Substitutions in a nanobody directed against Escherichia coli restriction endonuclease subunit S

Target, restriction endonuclease subunit S: MSWPMVSIESVAKVITGKTPPKADPNCFGGNIPFITPSELTDSDYLLKPETTLTEKGLATTKLIPKNSILVCCVGSLGKMAIADLPVATNQQINSVIFDDDKIYYRFGFYALKLLKNDLKKIAPSTT

Starting nanobody and first template, numbered sequentially along the chain: QVQLQESGGGLVQAGGSLRLSCAASGNISSNDPMGWYRQAPGKEREFVASILTPDYTNYADSVKGRFTISRDNAKNTVYLQMNSLKPEDTAVYYCAVRLAPTYSRPEPQEYWGQGTQVTVSS

Co-folded model of the target and the binder:
Amino acid sequence: MSWPMVSIESVAKVITGKTPPKADPNCFGGNIPFITPSELTDSDYLLKPETTLTEKGLATTKLIPKNSILVCCVGSLGKMAIADLPVATNQQINSVIFDDDKIYYRFGFYALKLLKNDLKKIAPSTT
Amino acid sequence: QVQLQESGGGLVQAGGSLRLSCAASGNISSNDPMGWYRQAPGKEREFVASILTPDYTNYADSVKGRFTISRDNAKNTVYLQMNSLKPEDTAVYYCAVRLAPTYSRPEPQEYWGQGTQVTVSS
Repeated sequence: MSWPMVSIESVAKVITGKTPPKADPNCFGGNIPFITPSELTDSDYLLKPETTLTEKGLATTKLIPKNSILVCCVGSLGKMAIADLPVATNQQINSVIFDDDKIYYRFGFYALKLLKNDLKKIAPSTT
Repeated sequence: QVQLQESGGGLVQAGGSLRLSCAASGNISSNDPMGWYRQAPGKEREFVASILTPDYTNYADSVKGRFTISRDNAKNTVYLQMNSLKPEDTAVYYCAVRLAPTYSRPEPQEYWGQGTQVTVSS
């Protein structure tokens, strides 16, 4: 079986996060969890975030669906977790959204952990 | 592809209550936050309430403690229970949904209902 034969782009979409303008306090303090690398641990799931976004804050970025894989792209590259609810993320996190018709997300999570060296293929082109 | 239909608006005396419903059709899921906005004559549309999950809701300061948002994912329906209504709550109330990205649709999308009139008389 040849795992390296499958590119992540063929079975998933990758969304890079974005931090809302910090100077606008009306973007923060709502109901949308906002994930940074500090919420990614060695466990499979997120820590509860310190920060949330309002709908105004969410409008400046993209919501990430439940069961996506959050991957840190800077510093501690390879830290990752499964989103157990919809979240937003900062720009240091790429979110991997698997094609549900092709890949069960838990399988995708462990496949990504095995292919940690190749995670740069899902990194943003601008980082 | 998504259609939202509000209902439950009407005329009510100050201090009264109304329950708005918003039925969604099309490809939405529990990943897609839903919310209520309102627009009074001569004013900009303003945020009222939103729900992601029962544990993750948000309210405008002007309605906190009086309005409650809830969601029935089996029916693709969001509700707004409006209590202790005031004349300043008079507005057209709009339902909205923001679709989270999926593999097949990586760009977010936003859909709005046509609105339901709420009129609160003194």

All structures and effects described here are computational predictions, with no laboratory measurement behind them.

1. The mutant carrying S50L is predicted to underperform the template in binding the target. In CDR2, the binder's S50 hydrogen-bonds to target N31 and E55. Leucine cannot make these side-chain bonds and rests against target I32 instead. Framework Y37 picks up a hydrogen bond to target E55, but the binder's N58 and A100 lose contact with target G30 and L63, respectively. The site probably suits a small polar side chain, and S50 is retained.

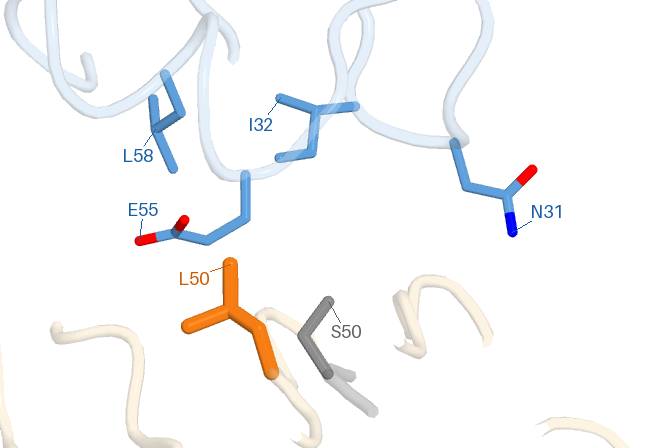
S50L beside target N31, I32, E55 and L58, with the old side chain in gray, the new one in orange and target residues in blue. Throughout, dashed lines are the polar contacts of just the one model drawn; the description keeps to bonds found in a majority of the models.

2. With A100F, the binder is expected to bind less tightly. The CDR3 alanine lies against target L63 and P65, and phenylalanine extends this contact to I64 and P86. Although a few contacts form elsewhere, CDR1 loses its packing on target L63 and P86, and the binder's S50 loses its hydrogen bond to target N31. The ring may gain its extra surface by displacing its neighbors. The template is unchanged.

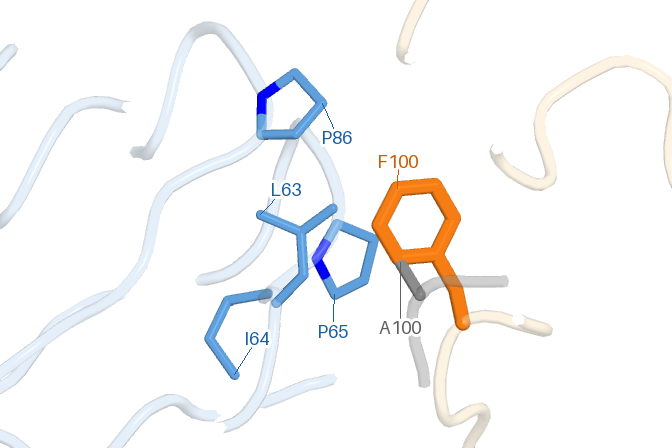
A100F with target L63, I64, P65 and P86.

3. Introducing T57H is predicted to lower binding sharply. The CDR2 threonine only grazes target N31, and histidine finds no stable partner. CDR3 adds contacts with target L63 and P65, but the binder's S50 lets go of target E55. The cost therefore seems indirect, perhaps arising from a shift in how CDR2 sits. T57 stays.

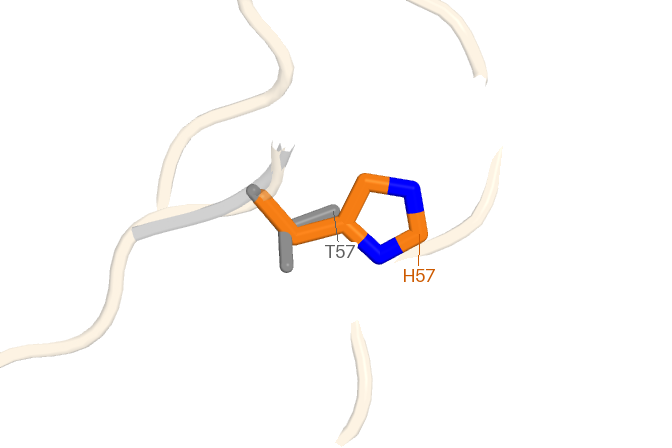
T57H, with the old binder superimposed on the new pose and no target residue near enough to draw.

4. The L52F mutant falls far below the template in predicted binding. The CDR2 leucine makes a nonpolar contact with target P86, whereas the mutant cannot be placed on the target with confidence. Phenylalanine is also hydrophobic, so its larger, rigid shape is the likelier difficulty. L52 is kept.

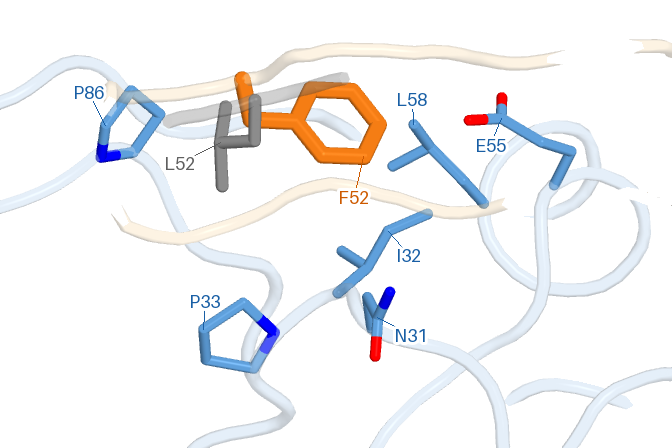
L52F amid target N31, I32, P33, E55, L58 and P86.

5. With S50K, R98K and E107I together, modelled binding is much weaker. In the template, S50 bonds to target N31 and E55, while in CDR3, R98 lies along target L58 and A59 and E107 brushes target K62. The mutant has no reliable binding geometry. Lysine may be too long for the serine's site despite the nearby acid, but the three effects cannot be separated. None is carried forward.

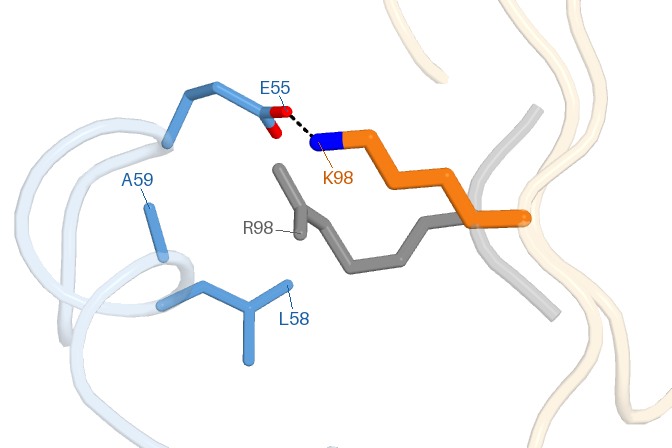
R98K near target E55, L58 and A59.

6. Introducing T102I greatly reduces predicted binding. The CDR3 threonine makes only glancing contact with target K13 and I97, and isoleucine just reaches I97. So small a change in contacts does not explain the result. The template keeps T102.

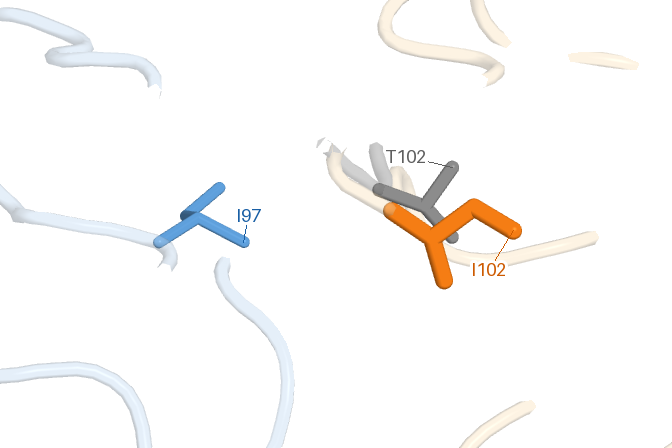
T102I next to target I97.

7. The mutant carrying P33L, R98Y and S104R is predicted to outperform the template by a wide margin. In CDR3, Y98 keeps the arginine's contact with target L58, trades A59 for L63, and hydrogen-bonds to the L63 backbone, a good use of a nonpolar ring with a polar tip. S104 had no steady partner, whereas R104 forms salt bridges with target D99 and D101. In CDR1, the proline's packing on target L63 gives way to light leucine contacts with target N31, I32, E55 and L58. The binder's A100 also loses target P65. The CDR3 substitutions offer plausible reasons for the gain, although this mutant isolates none of the three. It becomes the template.

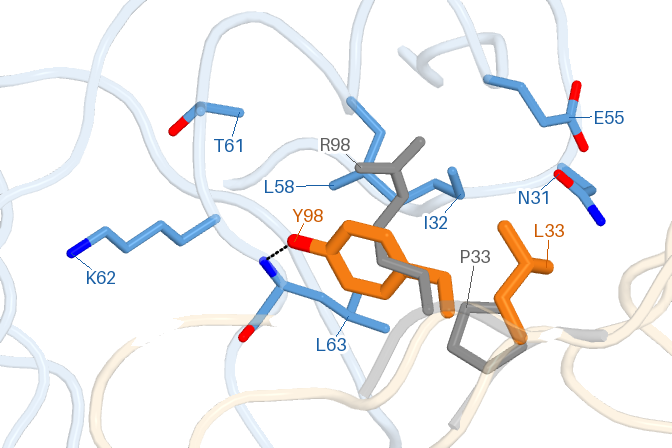
R98Y and P33L with target N31, I32, E55, L58, T61, K62 and L63.

8. With L33I, L52D and Y56H, the binder is expected to bind far less tightly. The template's L33 touches the target only lightly, but L52 meets target P86, and Y56 in CDR2 covers target N31, P33 and L85 while making a backbone hydrogen bond to N31. No trustworthy complex emerges for the mutant. Placing a charged aspartate against a nonpolar proline could be costly, though the other substitutions may contribute. All three are discarded.

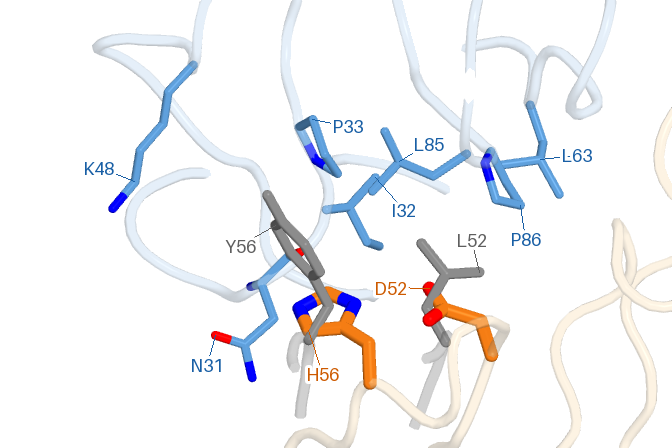
Y56H and L52D with target N31, I32, P33, K48, L63, L85 and P86.

9. Introducing A100Y is predicted to lower binding severely. The alanine sits against target L63, and with tyrosine the binder's placement becomes uncertain. Together with A100F in the earlier template, this suggests that the position has little room for an aromatic ring. A100 remains.

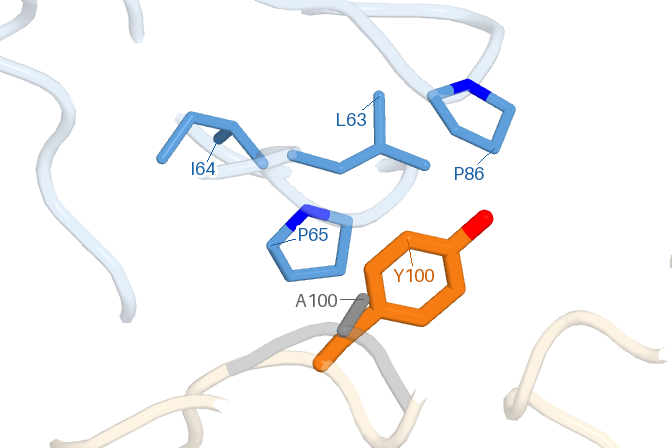
A100Y with target L63, I64, P65 and P86.

10. The mutant carrying S50R, Y103Q and E107R trails the template badly in predicted binding. Besides replacing the serine that bonds to target N31 and E55, it alters two CDR3 contacts. Y103 spreads across target V11, A12, K13, F98 and D99 and hydrogen-bonds to the S10 backbone, while E107 now forms a salt bridge with target K62. Glutamine offers less packing surface, and R107 would face a like charge. With no dependable model of the complex, any of the three could be responsible, and the template stands.

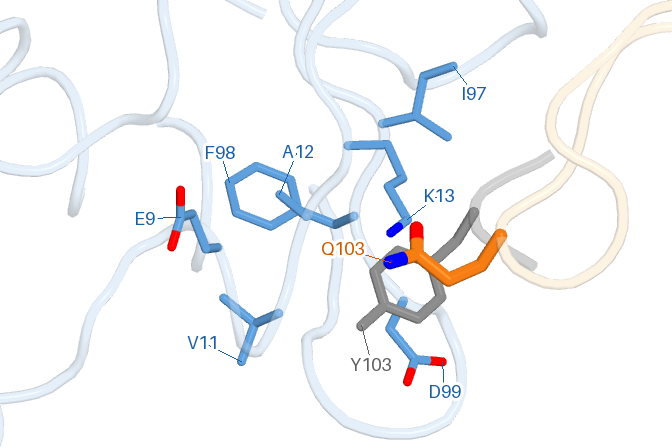
Y103Q, superimposed on the earlier design's pose, with target E9, V11, A12, K13, I97, F98 and D99.

11. With S50A, N58Y and Y98Q, computed binding is much weaker. The template's S50 and N58, both in CDR2, each hydrogen-bond to target E55, and N58 also lies against target G30 and N31. The mutant replaces both donors, along with the ring that covers target L58 and L63, and its position on the target is unresolved. Each change is a plausible liability, and none is adopted.

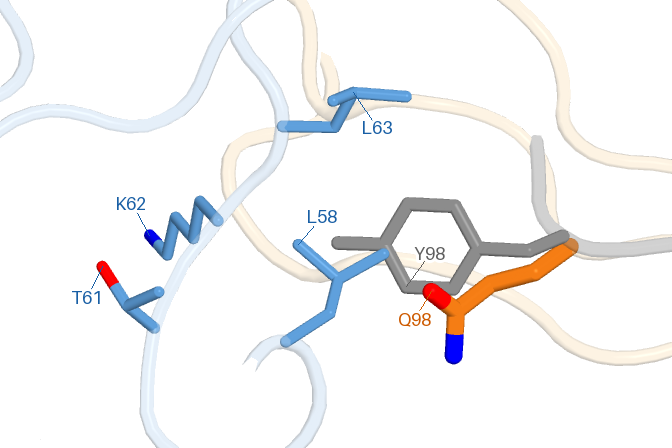
Y98Q, superimposed on the earlier design's pose, with target L58, T61, K62 and L63.

12. Introducing Y98I alone causes a large drop in predicted binding. Isoleucine only skims target L58 and L63 and cannot make the tyrosine's hydrogen bond to the L63 backbone. The binder gains contacts with target P65 and K66, but its Y103 loses target F98. Hydrophobicity alone thus seems insufficient here, and the tyrosine's reach and hydroxyl probably both matter. Y98 is retained.

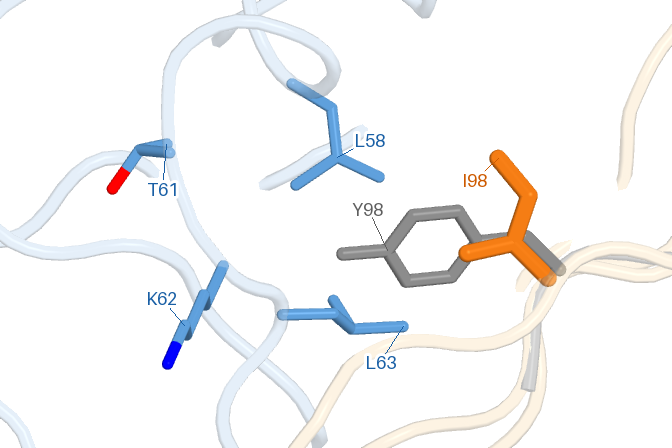
Y98I with target L58, T61, K62 and L63.

13. The Y56R mutant is predicted to outperform the template. Arginine preserves the backbone hydrogen bond to target N31 and the packing on target P33 and L85, giving up only the packing on N31. Nearby, the binder's L52 gains contact with target I32. No salt bridge appears, so the benefit may come from a flexible side chain that still covers the nonpolar patch while letting CDR2 settle. This mutant becomes the template.

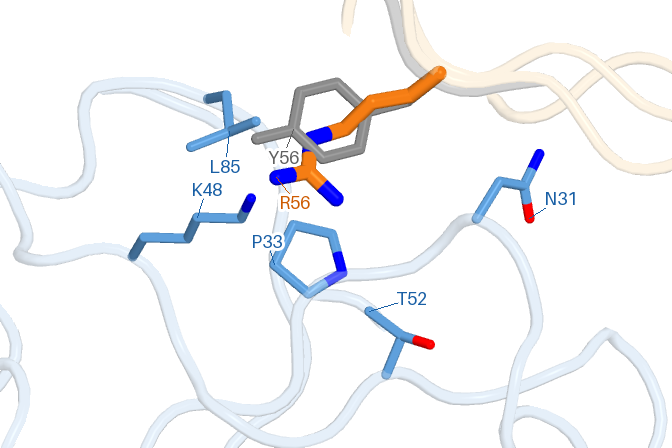
Y56R with target N31, P33, K48, T52 and L85.

14. With N31D, Y98R and E107K, the binder is expected to bind less tightly. In CDR1, D31 keeps the asparagine's contacts with target P65 and P86 and its hydrogen bond to the K66 backbone, and adds packing on K66. R98 returns to target L58 and A59, forfeiting both interactions with L63, and K107 loses the salt bridge to target K62. These two losses are the likelier causes, though neither is isolated. The template is unchanged.

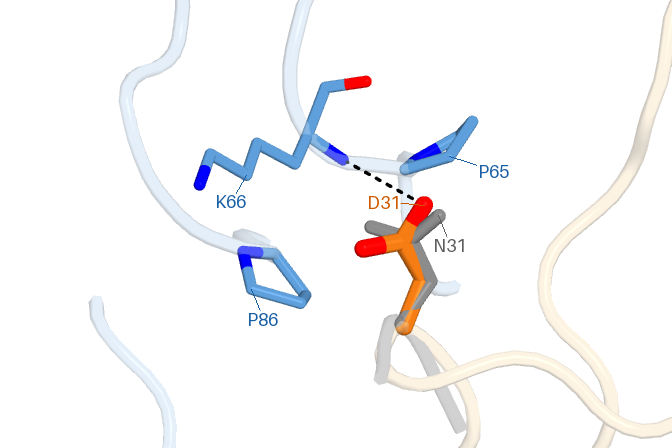
N31D with target P65, K66 and P86.

15. Introducing N58L is predicted to lower binding steeply. The asparagine rests on target G30 and N31 and hydrogen-bonds to target E55. Leucine is similar in size but has no polar group, and the mutant yields no convincing complex. The amide's bond to E55 is probably important, and N58 is kept.

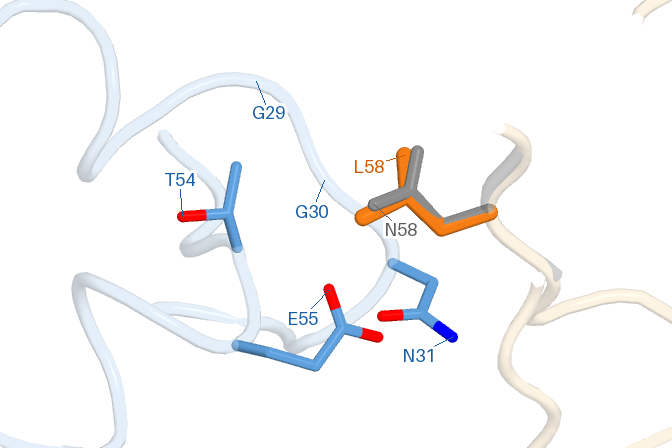
N58L, superimposed on the earlier design's pose, with target G29, G30, N31, T54 and E55.

The best design overall is mutant 13, which carries P33L, Y56R, R98Y and S104R. Its interface is modelled with confidence, and its predicted binding far exceeds that of the starting nanobody.

Final sequence: QVQLQESGGGLVQAGGSLRLSCAASGNISSNDLMGWYRQAPGKEREFVASILTPDRTNYADSVKGRFTISRDNAKNTVYLQMNSLKPEDTAVYYCAVYLAPTYRRPEPQEYWGQGTQVTVSS

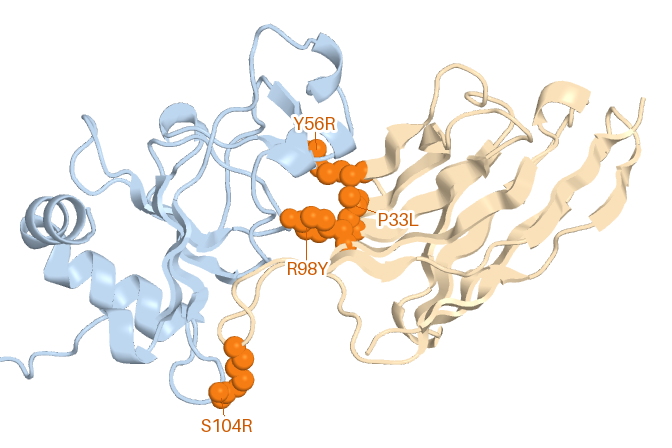
The final complex, with the target in pale blue, the binder in pale orange and side chains that differ from the start as orange spheres.

Against this target, the predictions favor compact polar side chains at binder positions 50 and 58, where serine and asparagine hydrogen-bond around target N31 and E55. Beside them, they favor leucine at 52 against target I32 and P86, and arginine over tyrosine at 56 against target P33 and L85. In CDR3, the preferred residues are tyrosine at 98, which covers target L58 and L63 and bonds to the backbone, and a small alanine at 100. The best model also lays Y103 across target V11 to K13 and pairs R104 with target D99 and D101 and E107 with target K62, although these positions were never varied alone. The predictions disfavor aromatic rings at 52 and 100 and aliphatic replacements at 50, 58 and 98. They also advise against assuming that lightly contacting residues are free to change, since T57H and T102I each carry a large predicted cost.